The target is a ferredoxin from Bacillota, or possibly one domain of it: MVGRREAVVTNDCVACGNCVTYCPVGAIEIAYGMYANVTSKKCIGCGRCERACPADVIKMVLRTEVSV

The starting minibinder has this sequence: SKRMEVYKMMTELNKAVNKARGKSYRAYMRVLNKHRKKYKDKEYKDDILDIMDLIIMMLLIMAEAPDSKAARREAKRLHRRAKRKRVRLLNRL

The two are predicted to dock like this:
């Protein structure tokens, strides 16, 4: 079951990978060694990645797809 | 191309660092030293290794004191340095 919120990673991400280990559903991976990428349909909206990010570049936002 | 080679090295090093995550400072240093040797003849190796060194420092600080405001402030300083170095590197490609 997906939540009403999803994690979004900003362009400031430096791909430290800390968030990957905290995601309970495996929704996050590192792309190109450059940034974290969140698979929206896997994300349950728990916020663990936001709390784990030492750079505060991950934000929990309302899903636009829920309204669409 | 130079850009694709940099991406390959960054991807490779990132994967190795993530595999060492949580093991020890020595495990991270083994990864860096191994890749320093592997990339000895590669253009941009010092930039890539410097960026990853800053990222490892962020990871070590947060592992030691994950709930500390002071640790998060230091991790943010390291993040800004790592991002700045990465932007400069990519702009040269």

All structures and binding outcomes here are computed predictions rather than measurements.

The first candidate, I55P, ranks about level with the starting design, which remains the parent. In the binder's third helix, Ile55 rests against the target's Val14 and Cys16, and proline keeps both contacts. Elsewhere, new nonpolar contacts appear while the first helix loses two hydrogen bonds to the target backbone. Gains and losses may cancel, although proline generally suits a helix poorly.

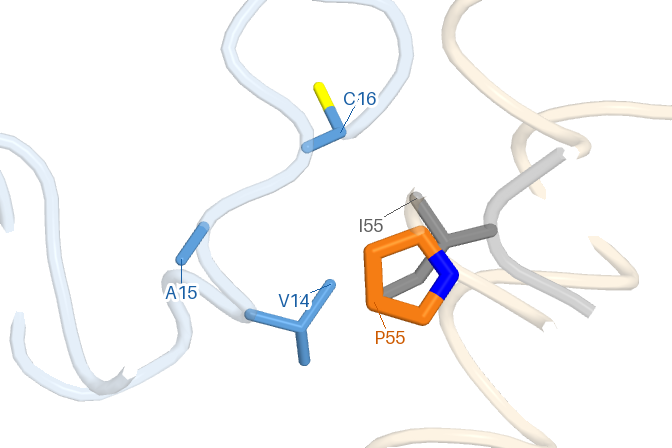
Close-up of I55P beside the target's Val14, Ala15 and Cys16, with the old side chain in gray, the new one in orange and target residues in blue. Here and below, any dashes link polar atoms that lie close in one sampled model; some don't hold up in repeat predictions, and the text doesn't count them.

K76R+R86Y comes out behind in the prediction. Both edits lie in the binder's fourth helix, where the parent's Lys76 forms a salt bridge with the target's Asp56, and Arg86 hydrogen-bonds to the backbone of the target's Cys13 and Met34. The candidate cannot be placed reliably on the target. Arginine preserves the charge at 76, making the tyrosine the likelier culprit, but neither edit is tested alone.

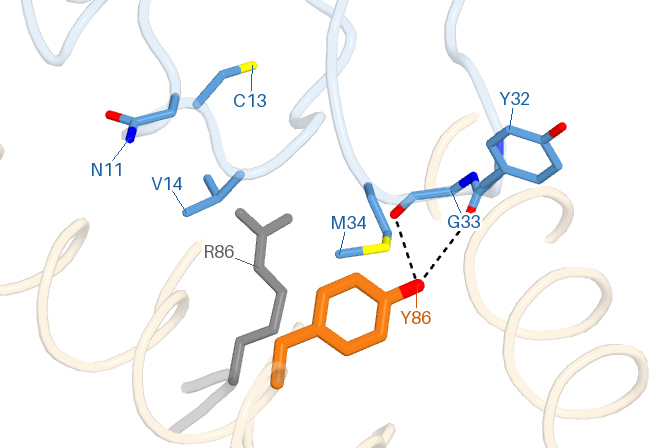
Close-up of R86Y with the target's Cys13, Val14 and Met34 among the surrounding residues.

L59Y+R72Y is far inferior by the score, and its binding arrangement is uncertain. In the parent, Leu59 of the third helix lies against the target's Cys16 and Asn18, while Arg72 of the fourth hydrogen-bonds to the backbone of the target's Arg51 and Cys53. A rigid ring could crowd the first site, and at the second it cannot reproduce arginine's several hydrogen-bond donors.

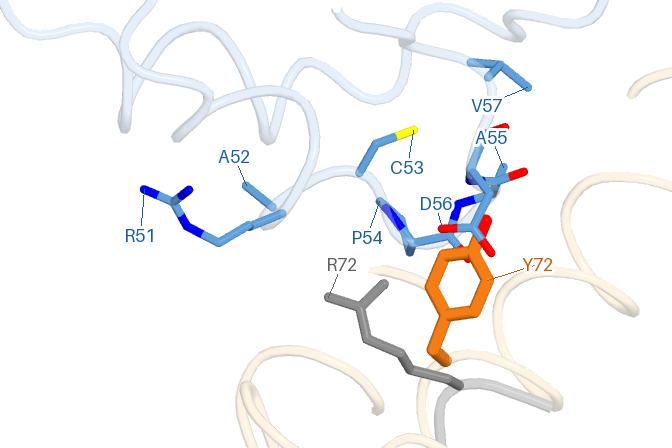
Close-up of R72Y, laid onto the earlier design's pose, near the target's Arg51, Cys53 and Asp56.

L59E+L90A also ranks far lower than the parent, again without a dependable model of the complex. Glutamate puts a negative charge where leucine met the target's Cys16, and alanine shortens a fourth-helix side chain that reached the target's Met34. Burying a charge is usually costly and may explain the result, though the two edits cannot be separated.

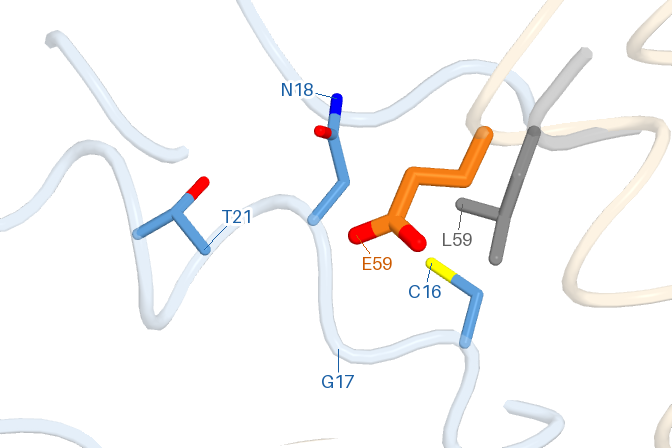
Close-up of L59E near the target's Cys16, Gly17, Asn18 and Thr21.

R72W+K76N is predicted to destabilize the complex. It removes two positive charges from the binder's fourth helix: the arginine that bonds to the target backbone at Arg51 and Cys53, and the lysine paired with the target's Asp56. No trustworthy pose emerges, but losing both partners for this oxygen-rich patch is a plausible cause.

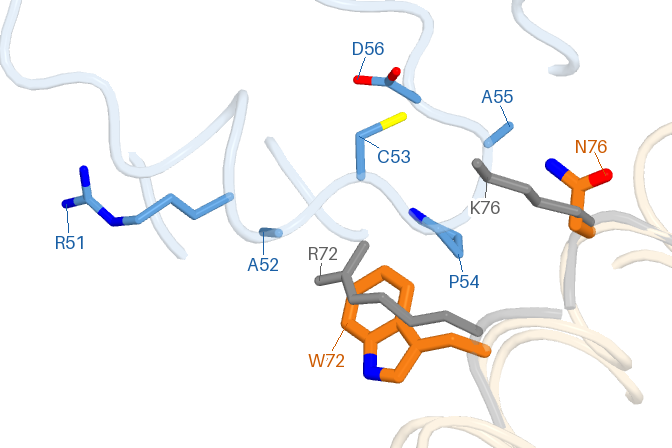
Close-up of R72W+K76N facing the target's stretch from Arg51 to Asp56.

R86K comes out ahead in the prediction and becomes the parent. Lysine retains the hydrogen bonds to the backbone of the target's Cys13 and Met34, as well as the contact with Met34, while giving up arginine's contact with Val14. In the first helix, the binder's Tyr7 now reaches the target's Tyr32 and Met10 reaches Gly33, although Thr11 loses a hydrogen bond. The compact ammonium group may serve the same backbone oxygens while letting the neighbouring helix settle more closely.

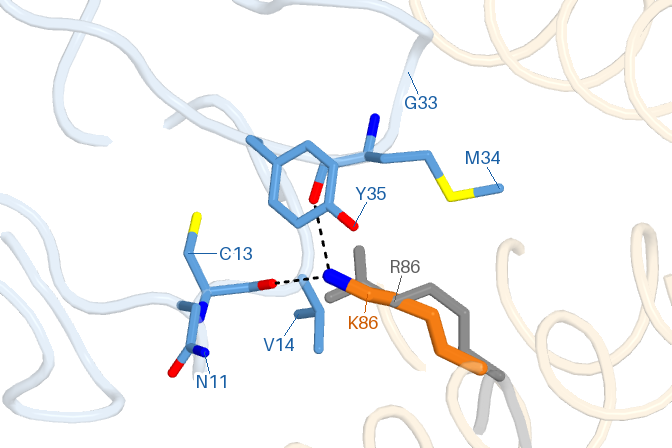
Close-up of R86K with the target's Cys13, Val14, Met34 and nearby residues.

I55V+L59Q makes no clear difference by the score and is not retained. The smaller Val55 still touches the target's Cys16 but no longer Val14, and Gln59 replaces leucine's nonpolar contact with a hydrogen bond to the Cys16 backbone. The binder's Arg72 also loses a salt bridge with the target's Asp56. Position 59 thus seems able to accept a neutral polar group that finds a partner.

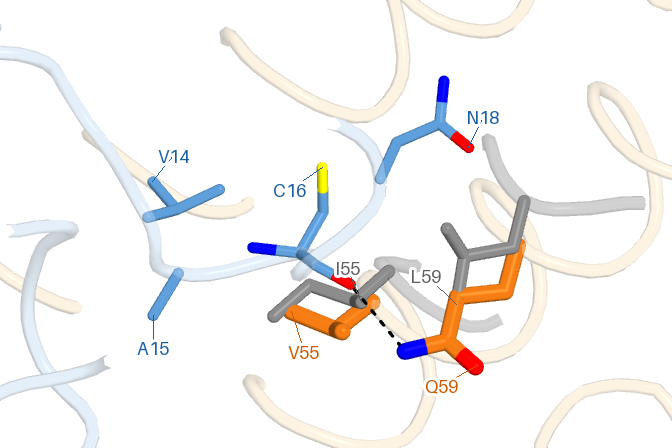
Close-up of I55V+L59Q beside the target's Val14, Ala15, Cys16 and Asn18.

Y7E+K86N ranks lower than the parent. Glu7 still lies against the target's Tyr32 and Met34, as the tyrosine did, but Asn86 makes no lasting contact, so the backbone bonds to the target's Cys13 and Met34 disappear. The binder's Lys83 also trades its salt bridge with the target's Asp12 for contacts with Asn11 and Val14. Asparagine is probably too short for position 86, though the new charge at 7 may contribute.

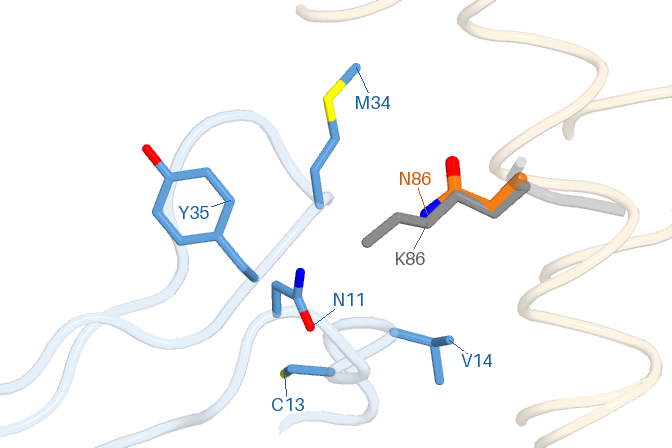
Close-up of K86N near the target's Asn11, Cys13, Val14 and Met34.

Y7R+N18H comes out roughly even, and the parent stays. Both edits are in the first helix. Arg7 keeps the contact with the target's Tyr32 but loses Met34, while His18 reaches the target's Val20 where asparagine had only grazed Cys16 and Gly17. An aromatic ring at 7 appears dispensable, at least in this pairing.

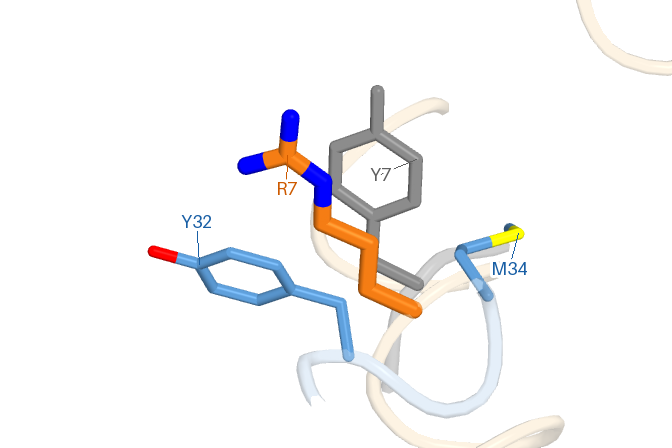
Close-up of Y7R next to the target's Tyr32 and Met34.

L59V is likewise about equal to the parent by the score and is set aside. Valine maintains the contact with the target's Cys16, which the binder's Met58 now also touches, while its Arg21 and Arg72 each lose a backbone hydrogen bond. Leucine's full length is apparently unnecessary here.

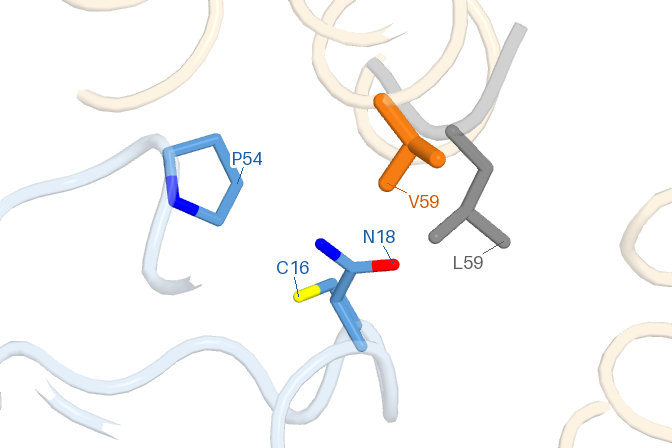
Close-up of L59V with the target's Cys16, Asn18 and Pro54.

I55S+H79N is predicted to stabilize the complex, and both edits are carried forward. Ser55 touches the target's Cys16 but not Val14. In the fourth helix, Asn79 preserves histidine's hydrogen bond to the backbone of the target's Asp12 and its contacts with Val14 and Ala55, while otherwise drawing back from Asp12. The binder's Ala75 gains a contact with the target's Pro54 and Lys83 a bond to the Asn11 backbone, although Asn14 and Arg21 of the binder each lose an interaction. Smaller side chains may let the fourth helix sit more snugly, but the credit belongs to the pair.

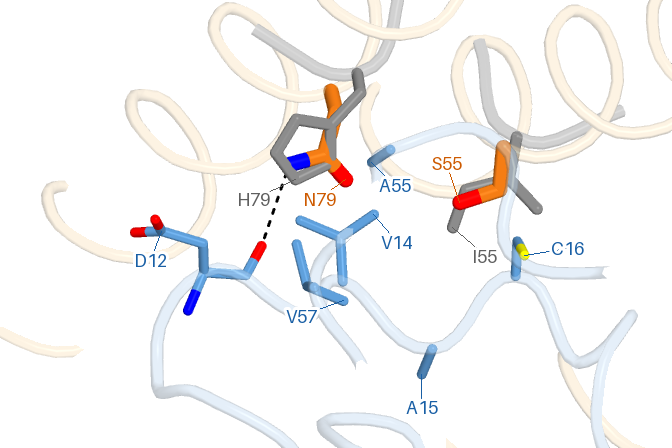
Close-up of I55S+H79N around the target's Asp12, Val14, Cys16 and Ala55.

R72Q+A75L is inferior by the score. Leu75 touches the target's Pro54 just as alanine did, whereas Gln72 loses all of arginine's interactions: the backbone bonds to the target's Arg51 and Cys53 and the salt bridge with Asp56. A few new contacts elsewhere do not compensate. All three candidates lacking Arg72 fall behind, which suggests that its reach and charge matter, although each carries a second edit.

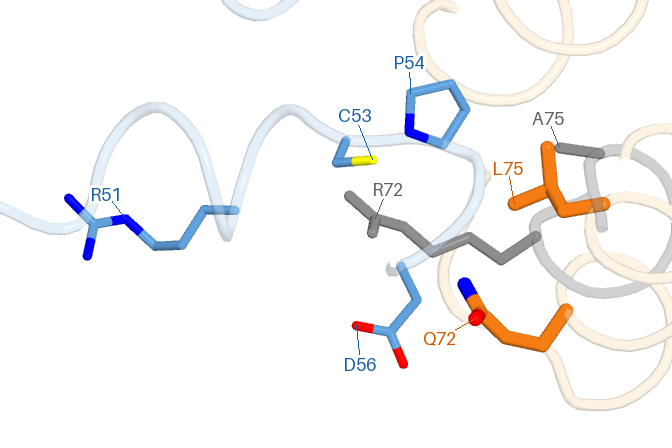
Close-up of R72Q+A75L facing the target's Arg51, Cys53, Pro54 and Asp56.

L90M leaves the predicted stability essentially unchanged and is not kept. Near the end of the fourth helix, methionine makes fuller contact with the target's Met34 than the parent's leucine, which only brushes it. Extra contact at this edge of the interface seems to be worth little.

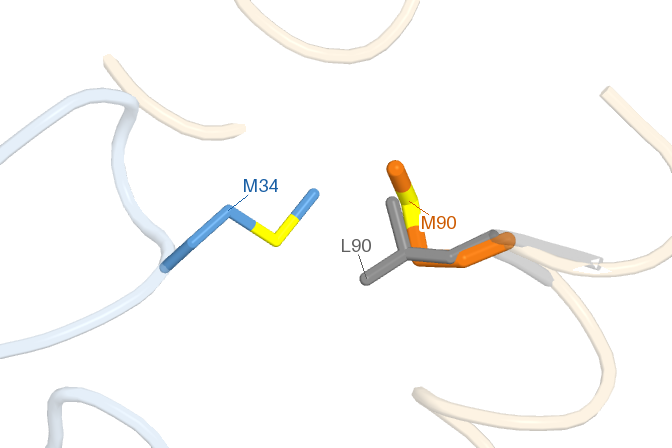
Close-up of L90M beside the target's Met34.

N18Y+R21A comes out behind in the prediction. The binder's Tyr18 lies against the target's Val20 and Thr21, a fuller contact than asparagine made. Ala21, in the loop after the first helix, loses touch with the target, whereas arginine hydrogen-bonded to the target's Asn18 and Gly17 backbone and rested on Thr21. Since a ring at 18 was tolerated in Y7R+N18H, the missing arginine is the more probable cause.

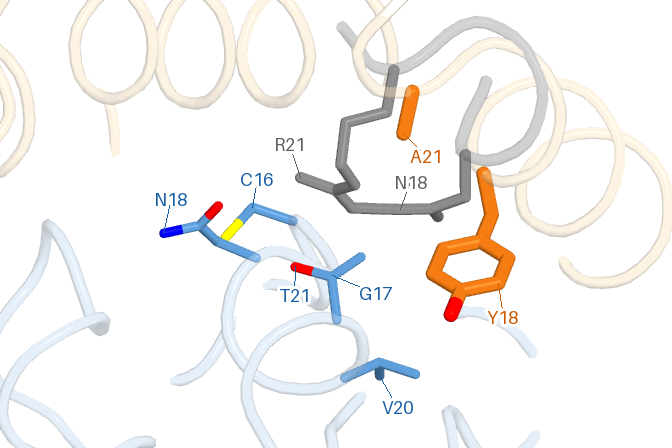
Close-up of N18Y+R21A near the target's Gly17, Asn18, Val20 and Thr21.

N79F ranks far lower than the parent. Phenylalanine touches more of the target, adding Val57 to its neighbours Asp12, Val14 and Ala55, but its side chain cannot make asparagine's hydrogen bond to the Asp12 backbone. The binder's Arg21, Met58 and Lys83 each lose an interaction too. As histidine and asparagine both make that bond, this single edit suggests that the site needs a donor and that a bulky nonpolar ring disturbs the wider fit.

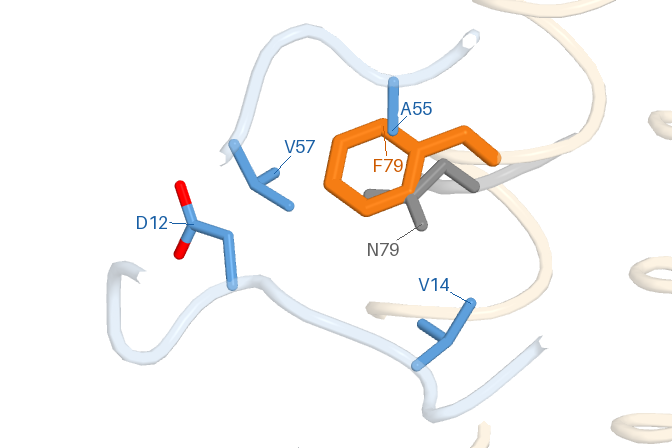
Close-up of N79F among the target's Asp12, Val14, Ala55 and Val57.

D53E+S55K is superior by the score and becomes the parent. Binder residue 53, in the third helix, has no stable target contact as either aspartate or glutamate. Lys55 runs along the target's Val14 and Cys16, where serine touched only Cys16, and adds hydrogen bonds to the backbone of Ala15 and Gly33. The binder's Asn14 gives up its own bond to Ala15 but regains contact with Gly33, and its Arg21 loses the bond to Gly17. Lysine probably drives the gain by combining a nonpolar stem with a donor tip, a combination that no earlier residue at 55 offered, though it is not tested alone.

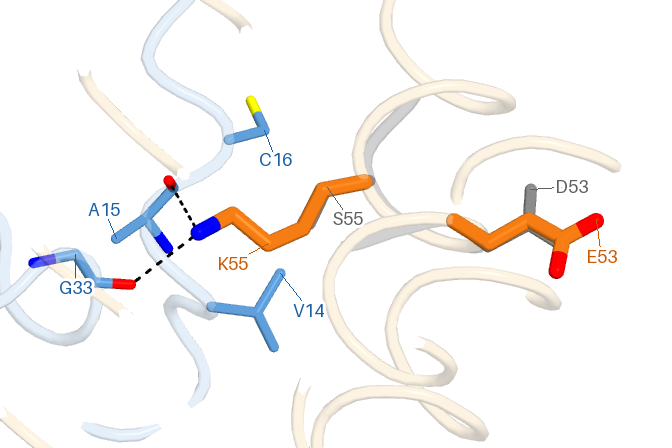
Close-up of D53E+S55K with the target's Val14, Ala15, Cys16 and Gly33.

T11S ranks alongside the parent and is not adopted. This first-helix threonine only skims the target's Tyr32 and Gly33, and serine makes a somewhat firmer contact with Tyr32. Threonine's extra methyl group appears to contribute little.

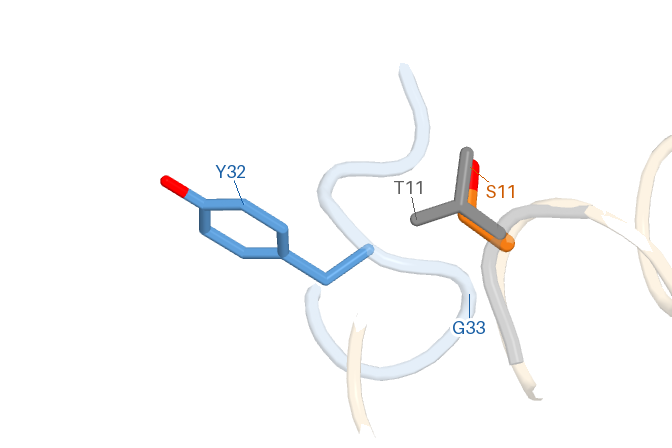
Close-up of T11S beside the target's Tyr32 and Gly33.

H35F is predicted neither to stabilize nor to destabilize the complex, so the parent stands. The position lies in the binder's second helix, and neither ring engages the target, which fits the neutral result.

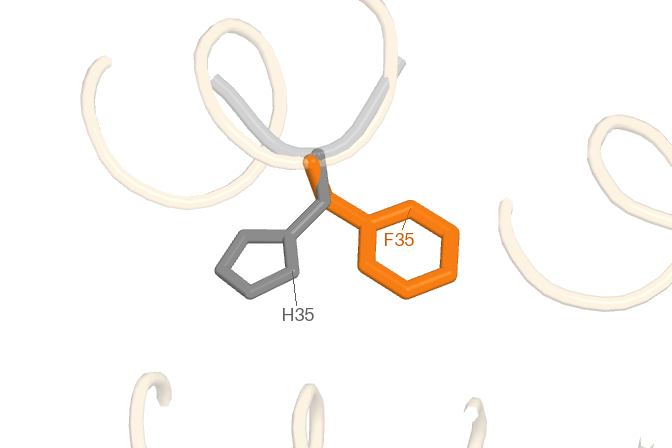
Close-up of H35F, with no target residue near enough to be drawn.

E43D+L54Y comes out level in the prediction and is also left out. Neither the binder's loop residue 43 nor its third-helix residue 54 makes a persistent target contact before or after the edit. The binder's Leu90 gains a contact with the target's Met34, once more without apparent benefit.

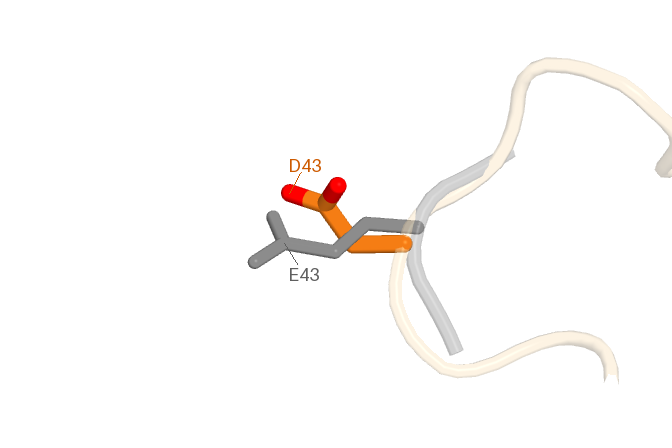
Close-up of E43D, which has no target residue close enough to be shown.

The best design overall is the D53E+S55K candidate, which differs from the start by D53E+I55K+H79N+R86K. It ranks far higher than the starting design, and its interface is predicted with confidence.

Its sequence is: SKRMEVYKMMTELNKAVNKARGKSYRAYMRVLNKHRKKYKDKEYKDDILDIMELKIMMLLIMAEAPDSKAARREAKRLNRRAKRKKVRLLNRL

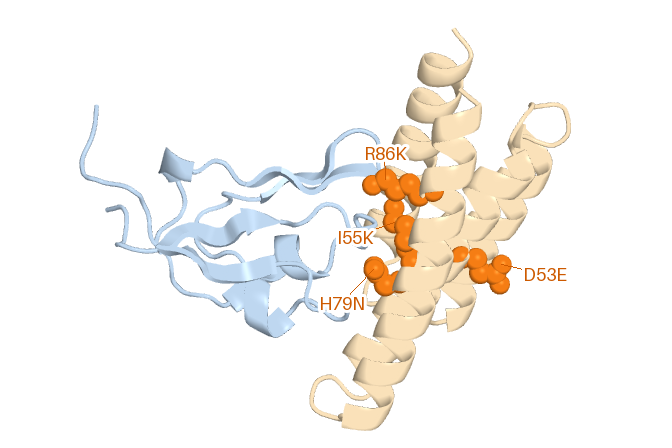
The whole final complex, with the target in pale blue, the binder in pale orange and the side chains that differ from the start as orange spheres.

Against this ferredoxin, the predictions favor a binder that offers hydrogen-bond donors to exposed loop backbone, mostly on long, positively charged side chains. Lys55 reaches the target's Ala15 and Gly33, Lys86 its Cys13 and Met34, and Arg72 its Arg51 and Cys53. Position 79 instead suits a compact polar donor such as asparagine, directed at the target's Asp12 backbone. The binder's Lys76 and Lys83 pair with the target's Asp56 and Asp12, and its Arg21 bonds to Thr21 at the rim. Around these, the binder's Met58, Leu59, Met62, Ala75 and Ala82 cover the target's Val14, Cys16 and Pro54, while its Tyr7 and Met10 meet the strand around Met34. Position 59 accepts moderately sized, uncharged side chains, and the edits tried at 11, 35, 43 and 54 make little difference.

The clearest thing to avoid is a nonpolar ring at 79. On the weaker evidence of paired edits, the predictions also disfavor aromatic or shorter side chains at 72 and 86, tyrosine or a negative charge at 59, and the loss of Arg21. Added bulk that only touches more of the target is not rewarded, and the favored side chains are those that cover its nonpolar surface while also supplying its backbone with hydrogen bonds.